# Mutating a nanobody against a streptococcal bacteriocin immunity protein

Target, a bacteriocin immunity protein from Streptococcus: MNKECHSLYRQIQLSYGNAGIRENEELSQMLLTASNQLIRSENVSLVAARLNRQLDLYLASHALKLPQAMLVLKQKLQVEAQNYRVAKVPSVMLTLFGFGKK

Starting binder, a 118-residue nanobody (VHH): QVQLVESGGGLVQAGGSLRLSCVVSGSISSLNVMGWYRQAPGKQRELVAAIFGGGGTVYVDSVKGRFTISKDNAKKTVYLQMNSLKPEDTADYFCNLKDLQEDSVDVWGQGTQVTVSS

Backbone model:
Amino acid sequence: MNKECHSLYRQIQLSYGNAGIRENEELSQMLLTASNQLIRSENVSLVAARLNRQLDLYLASHALKLPQAMLVLKQKLQVEAQNYRVAKVPSVMLTLFGFGKK
Amino acid sequence: QVQLVESGGGLVQAGGSLRLSCVVSGSISSLNVMGWYRQAPGKQRELVAAIFGGGGTVYVDSVKGRFTISKDNAKKTVYLQMNSLKPEDTADYFCNLKDLQEDSVDVWGQGTQVTVSS
């Protein structure tokens, strides 16, 4: 597992180590799924983008509240997800509908 | 101290378009979420669209494909482009800013009325 992949995996493990997160079935399942995807694919930016999307949807359905044990992970995911979007989406798509800026 | 000022509401015929703006004053963290909410008379305020600090967006099903939330970080402005407007979109529209790292930052604008005539 490369350095960036290991770094994200470690942050996921730190968040999962919180008992409140393990007892939250929705969040704990997201973290387990992301961990397995990292091990199998080693595609850090794709896994980060997927998990970040799931957390955005979680926030939208939970009054924009996220357990504090998830905040460091959320910050890291936003950075890694931006790297994926920049690397995978042609420039013209990034400008047409107001999706993310470089 | 953060303040939000909405603009862009008005009266428009069904099928028309409006663009709402929400200007932010003050400092915000990268772990923010900004949203547009709406409230029709006698109803609860509901989320319409949200945009996260990382650029991700979410929409309520009834506006998907018609509304687009976006932001301009340089102007500290969040937009809601509303196309193909329907009479059921008539409501008071509110901008909200929440900082996920600091619970005291949960700020609302004054609202801007959108009225869609048939």

The site includes helical target residues from D56 to A60 and from Q68 to R85, plus the intervening loop, L64 to P67. At the start, the nanobody's CDR1 meets target L64, L71, K74, Q75 and Q78. CDR2 reaches R53, D56, L59 and A60, and CDR3 touches L59 and L64. Numbering is sequential along each chain, rather than an antibody scheme.

All structures and effects on binding here are computed predictions, not measurements. Each variant carries one mutation in the binder and is compared with the baseline, the best design up to that point.

## K98→G

Binder K98, in CDR3, rests against target L64. With glycine there, the nanobody is predicted to bind better, and K98→G enters the baseline.

G98 has no stable contact of its own, but the pose shifts. Binder L47 and A50 now meet target L64, and binder L100 forms a backbone-to-backbone hydrogen bond with target L66. Binder S30 loses its backbone hydrogen bond to target Q78, and binder L31 leaves target K74. Removing the long, charged side chain probably lets the target loop settle into a more hydrophobic seat.

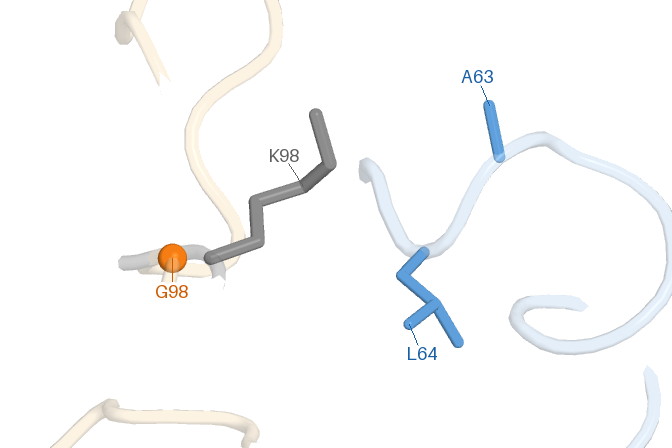
K98→G near target A63 and L64, with the old side chain in gray, the new residue in orange and target residues in blue. Each close-up shows one of several predicted models, with close polar atoms joined by dashes; a bond that most other predictions lack is treated as absent in the text.

## F52→L

Binder F52, in CDR2, lies against target D56, L59 and L64. The leucine variant underperforms badly in silico.

L52 only grazes target D56, L59, K74 and Q78, and binder L47 loses target A60. Binder S30 gains hydrogen bonds to target Q75 and Q78, without making up the difference. Leucine is hydrophobic too, but apparently cannot fill the space of the broad, flat ring.

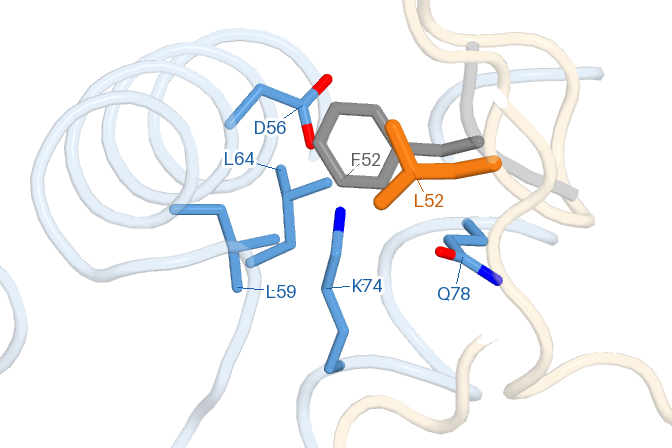
F52→L among target D56, L59, L64, K74 and Q78.

## F52→Y

This mutation adds a hydroxyl to the binder ring that contacts target D56, L59 and L64. The variant is predicted to bind far worse.

It cannot be placed reliably on the target, so its contacts are unknown. The hydroxyl may be crowded, or buried without a partner. Together with the leucine result, this suggests a close fit to phenylalanine, which stays.

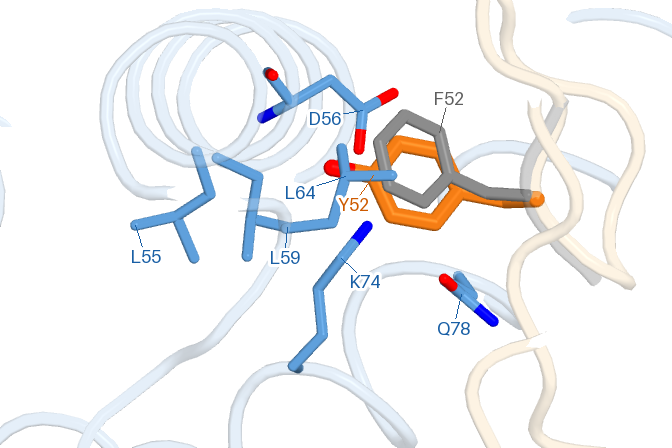
F52→Y laid onto the baseline pose, near target L55, D56, L59, L64, K74 and Q78.

## S30→V

In the baseline, binder S30 of CDR1 only brushes target Q75 and Q78. Valine outperforms it in silico, so S30→V joins K98→G.

V30 itself just skims target Q75. Over in CDR3, binder S104 trades its hydrogen bond to target K65 for one involving the backbone. These small changes do not explain the gain, though the serine had no steady hydrogen bond left to lose.

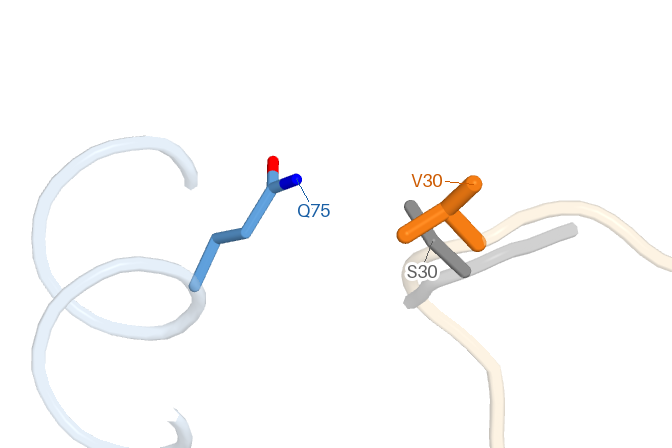
S30→V beside target Q75.

## E102→R

Binder E102, in CDR3, leans on target L66 and P67. Reversing its charge with arginine gives a design predicted to bind much worse.

R102 finds no lasting partner. Binder L47 and A50 come away from target L64, and the backbone bond between binder L100 and target L66 disappears, while binder V58 picks up target L57. The grip on the loop loosens, perhaps because a positive charge is unwelcome near target K65.

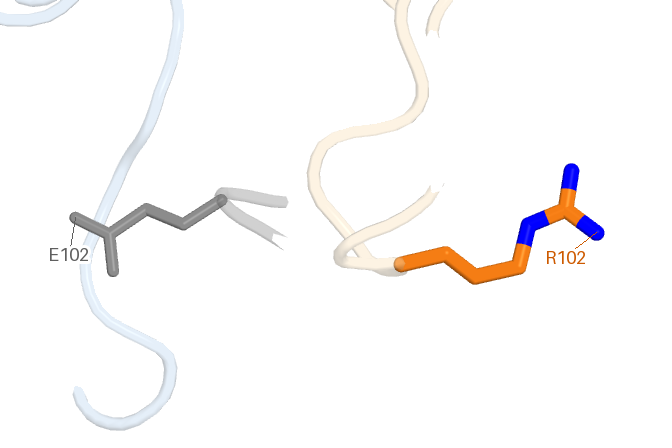
E102→R with the old binder laid onto the new pose, where no target residue is close enough to draw.

## D106→W

Binder D106, in CDR3, forms a salt bridge with target K65. The tryptophan variant underperforms the baseline by a wide margin in silico.

No dependable pose emerges. A bulky, neutral ring cannot pair with the lysine's charge, and either the lost pairing or the added size could be responsible.

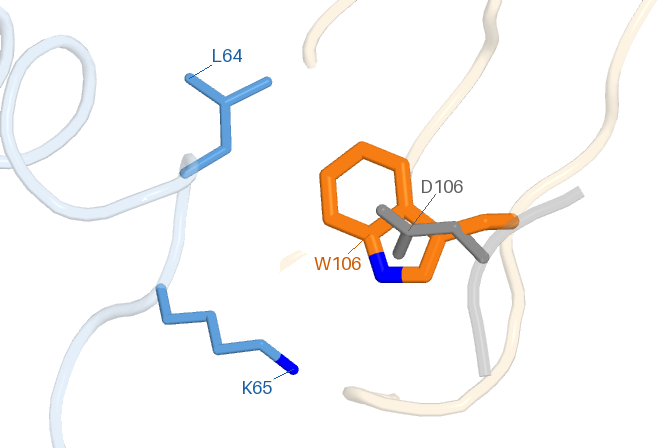
D106→W near target L64 and K65.

## V33→E

Binder V33, in CDR1, makes hydrophobic contact with target L64. With glutamate in its place, predicted binding is far worse.

The variant's position on the target is uncertain. A carboxylate pressed against a leucine would give up water with no charged partner in return, a likely cause of the drop.

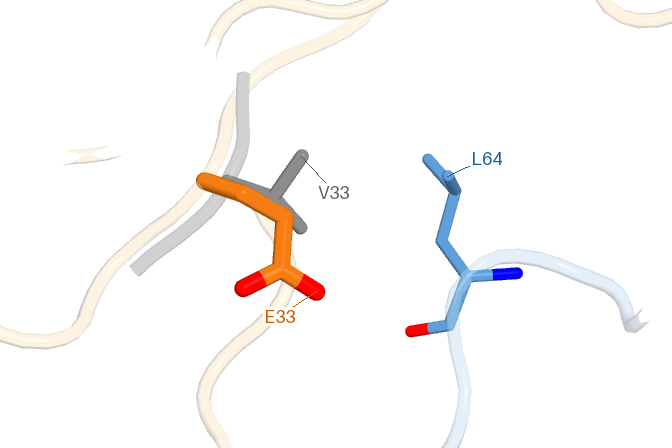
V33→E laid onto the baseline pose, beside target L64.

## D106→Q

Glutamine replaces the binder aspartate that pairs with target K65, keeping the position polar but neutral. This variant is predicted to bind much worse.

Q106 makes only glancing contact with target A63, and binder Y37, L47 and A50 all lose target L64. Since glutamine and tryptophan both do poorly, the missing charge is a better shared explanation than bulk. The salt bridge may help hold the neighboring L64 in its seat.

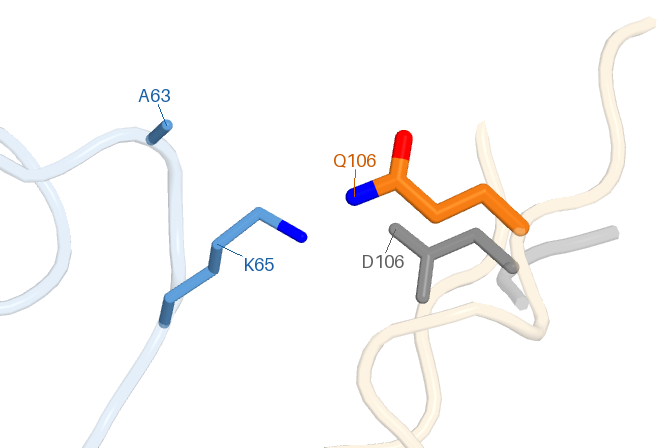
D106→Q near target A63 and K65.

## G53→S

Binder G53, in CDR2, lies at the edge of contact with target Q78. The serine variant is predicted to bind better, and the baseline now carries K98→G, S30→V and G53→S.

S53 forms a hydrogen bond with target Q78. A small hydroxyl side chain suits a glutamine amide, and probably turns a loose approach into a specific interaction without crowding its neighbor, binder F52.

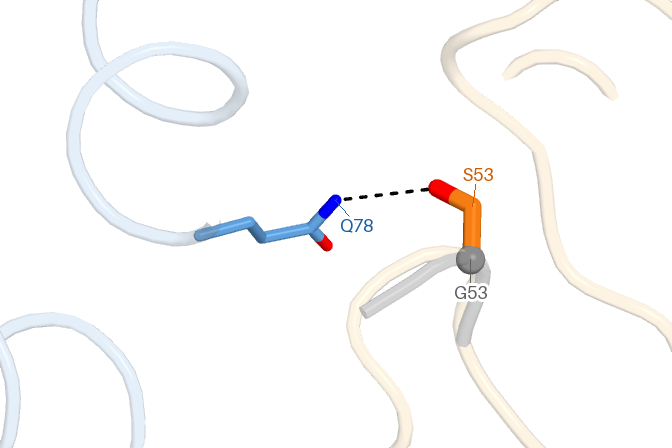
G53→S beside target Q78.

## V33→Y

Here the binder valine that touches target L64 becomes a large aromatic residue. In silico, the variant underperforms severely.

Y33 still contacts target L64, but the pose shifts, and binder framework residues K71 and V78 meet F97 near the target's C terminus. The ring is probably too large for the original arrangement, so touching L64 is not enough by itself.

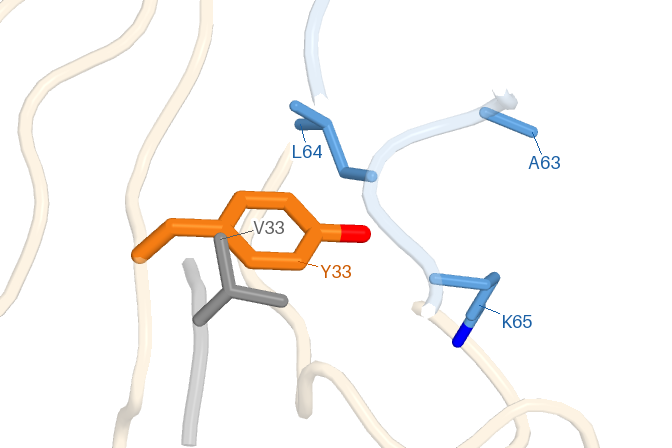
V33→Y near target A63, L64 and K65.

## L100→M

Binder L100, in CDR3, sits against target L59 and K74, and its backbone hydrogen-bonds to that of target L66. Methionine is predicted to bind about equally well, so the baseline keeps leucine.

M100 preserves all of these contacts. A flexible hydrophobic side chain of similar size seems to serve the same purpose, and the backbone bond needs no particular side-chain group.

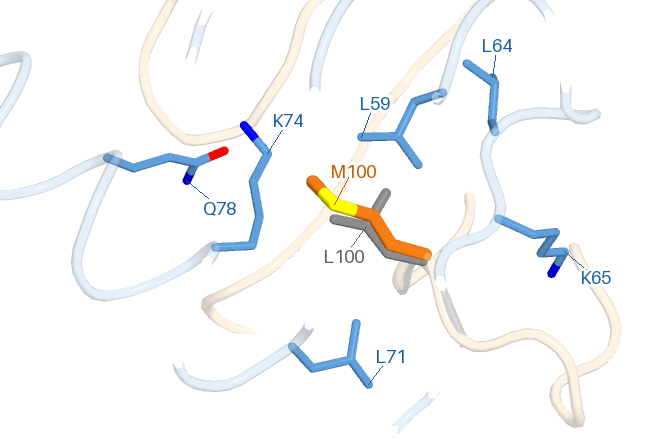
L100→M among target L59, L64, K65, L71, K74 and Q78.

## L31→I

Binder L31, in CDR1, rests on target L71. Its isomer isoleucine underperforms in silico.

The pose changes, and I31 instead lies against target L96, with a hydrogen bond between their backbones. Binder V24, M34 and S53 meet target F97, L96 and T95, respectively. Branching closer to the backbone may spoil the fit to target L71, and the new contacts near the C terminus do not compensate.

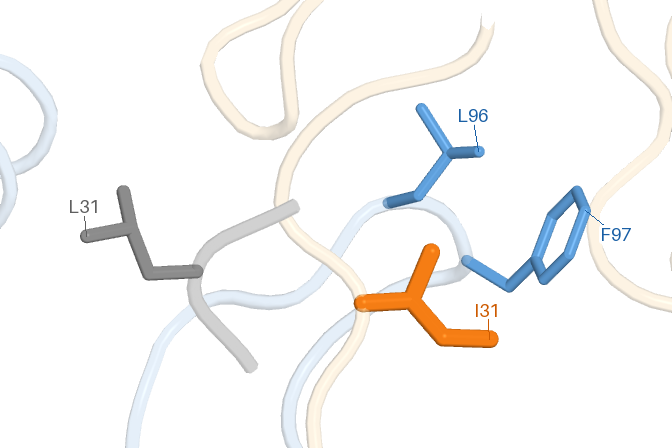
L31→I near target L96 and F97, with the old binder laid onto the new pose.

## E102→M

Methionine offers an uncharged side chain of similar length in place of the binder glutamate that touches target L66 and P67. The design is predicted to bind far worse.

It has no trustworthy pose. Glutamate's nonpolar neighbors might seem to invite methionine, yet neither a neutral nor a positive replacement holds up. The negative charge may matter, for the shape of CDR3 or for general attraction to the target loop, although the contacts do not settle this.

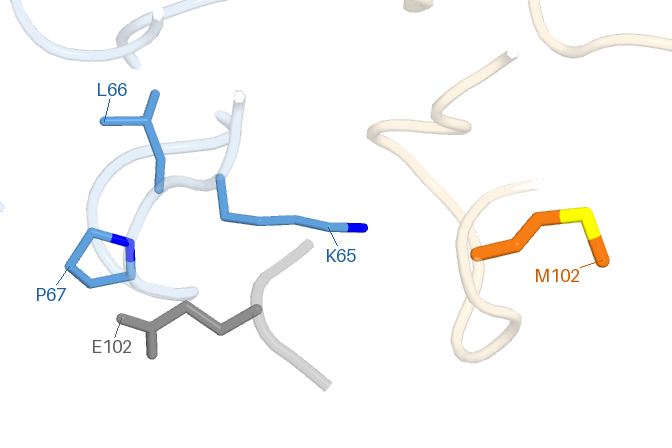
E102→M laid onto the baseline pose, near target K65, L66 and P67.

## V33→G

This mutation removes the side chain with which binder V33 contacts target L64. The variant heavily underperforms in silico.

In a shifted pose, G33 only brushes target L96. Binder L47 and A50 lose target L64, and binder L31 loses target L71. Binder V24 meets target F97 instead, and binder S53 meets target L94 and T95. With charged, larger and smaller replacements all faring poorly, position 33 appears to need a compact hydrophobic side chain.

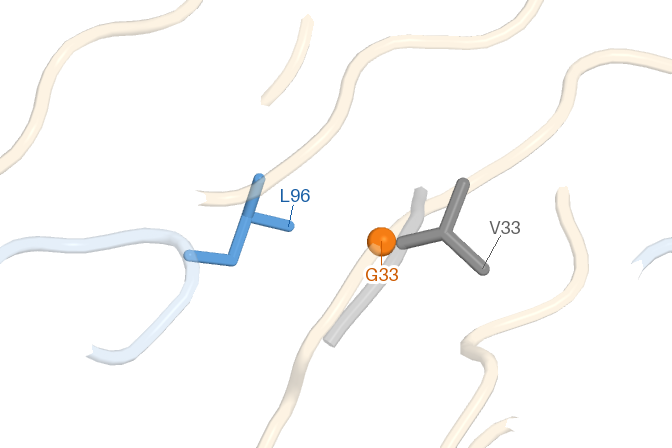
V33→G near target L96, with the old binder laid onto the new pose.

## Q101→M

Binder Q101, in CDR3, touches target L71 and has a backbone hydrogen bond to target K65. Methionine leaves predicted binding essentially unchanged and is not carried forward.

M101 keeps both interactions. The glutamine amide therefore seems dispensable, with the backbone and the length of the side chain doing the work.

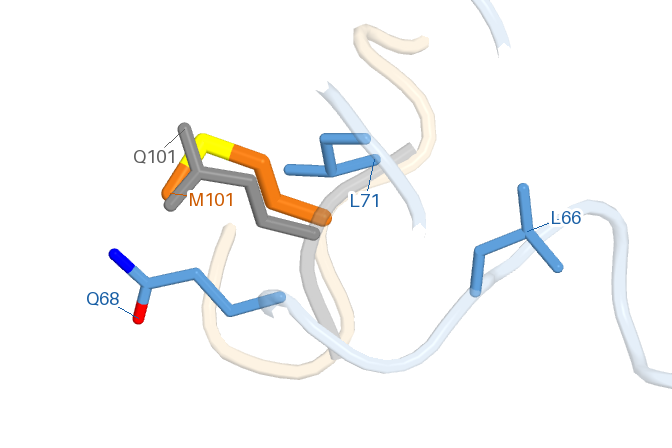
Q101→M near target L66, Q68 and L71.

## G56→S

Binder G56, in CDR2, makes only faint contact with target D56 and R85. The serine variant performs on a par with the baseline in silico, and glycine stays.

S56 does form a hydrogen bond to target D56. Such a bond may merely replace one to water, or be offset by losing glycine's backbone freedom. An added hydrogen bond does not guarantee a predicted gain.

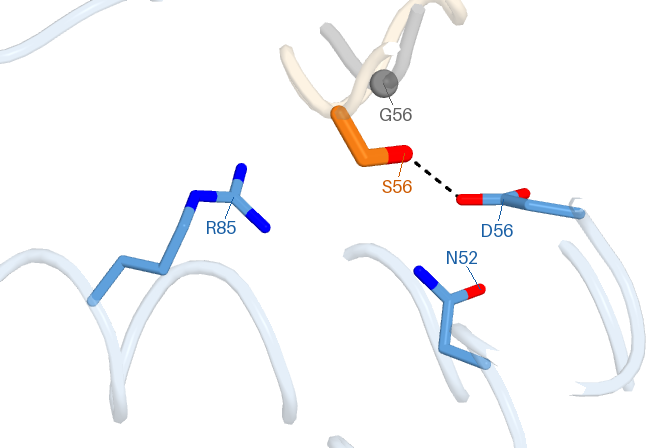
G56→S near target N52, D56 and R85.

## L31→F

Phenylalanine puts an aromatic ring where binder L31 meets target L71. This variant is predicted to bind worse than the baseline.

The pose moves, and the F31 backbone hydrogen-bonds to that of target L96. Binder V24 contacts target F97, and binder S53 contacts target L94 and T95. Isoleucine gives a similar shift, which suggests that leucine's shape matters here beyond simple hydrophobicity.

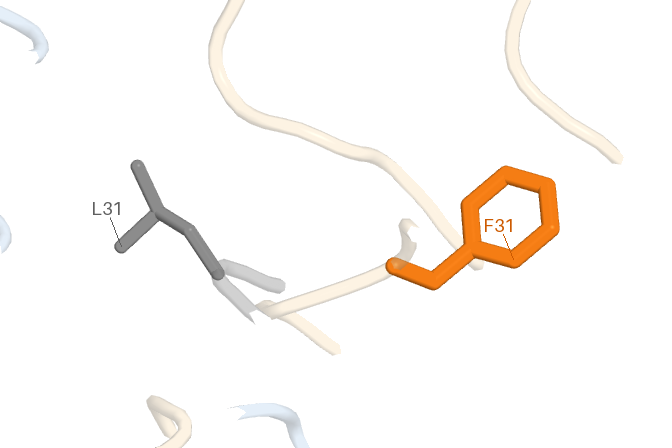
L31→F with the old binder laid onto the new pose, where no target residue is close enough to draw.

## The final design

The best design combines S30→V, G53→S and K98→G. It is predicted to bind far better than the starting nanobody, and its interface is modelled with confidence.

Final sequence: QVQLVESGGGLVQAGGSLRLSCVVSGSISVLNVMGWYRQAPGKQRELVAAIFSGGGTVYVDSVKGRFTISKDNAKKTVYLQMNSLKPEDTADYFCNLGDLQEDSVDVWGQGTQVTVSS

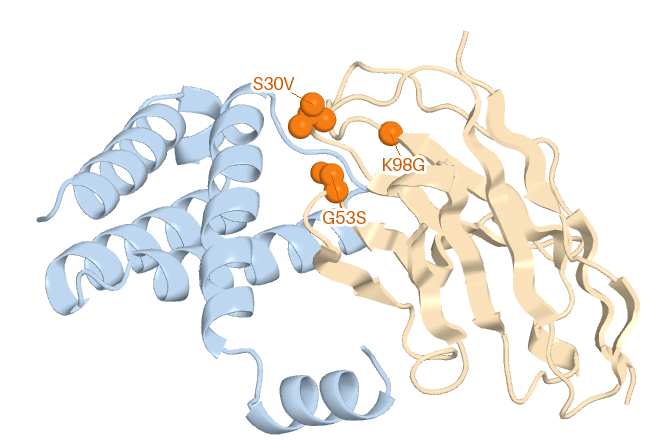
The final complex, with the target in pale blue, the binder in pale orange and the side chains that differ from the start as orange spheres.

## What this target wants from a binder

The predictions favor a close hydrophobic seat for target L64, formed by binder V33, Y37, L47, A50 and F52. Position 33 does best with compact valine, and position 52 with phenylalanine, whose ring also covers target D56 and L59. Glycine is preferred to lysine at binder position 98, probably because it leaves room.

Along the rest of the target loop, the predictions favor acidic side chains in CDR3: D106 to pair with target K65, and E102 beside target L66 and P67. Binder L100, Q101 and S104 add backbone hydrogen bonds, and positions 100 and 101 both accept methionine. On the helix that follows, leucine at binder position 31 suits target L71, and serine at 53 supplies a hydrogen bond to target Q78. Valine is favored at 30, for reasons the contacts leave unclear.

The predictions argue against removing either CDR3 acid, adding charge or bulk beside target L64, stripping the side chain from position 33, and making even conservative swaps at 31 or 52. Contacts with target L94 to F97 are a warning sign, since every variant that gains them underperforms in silico.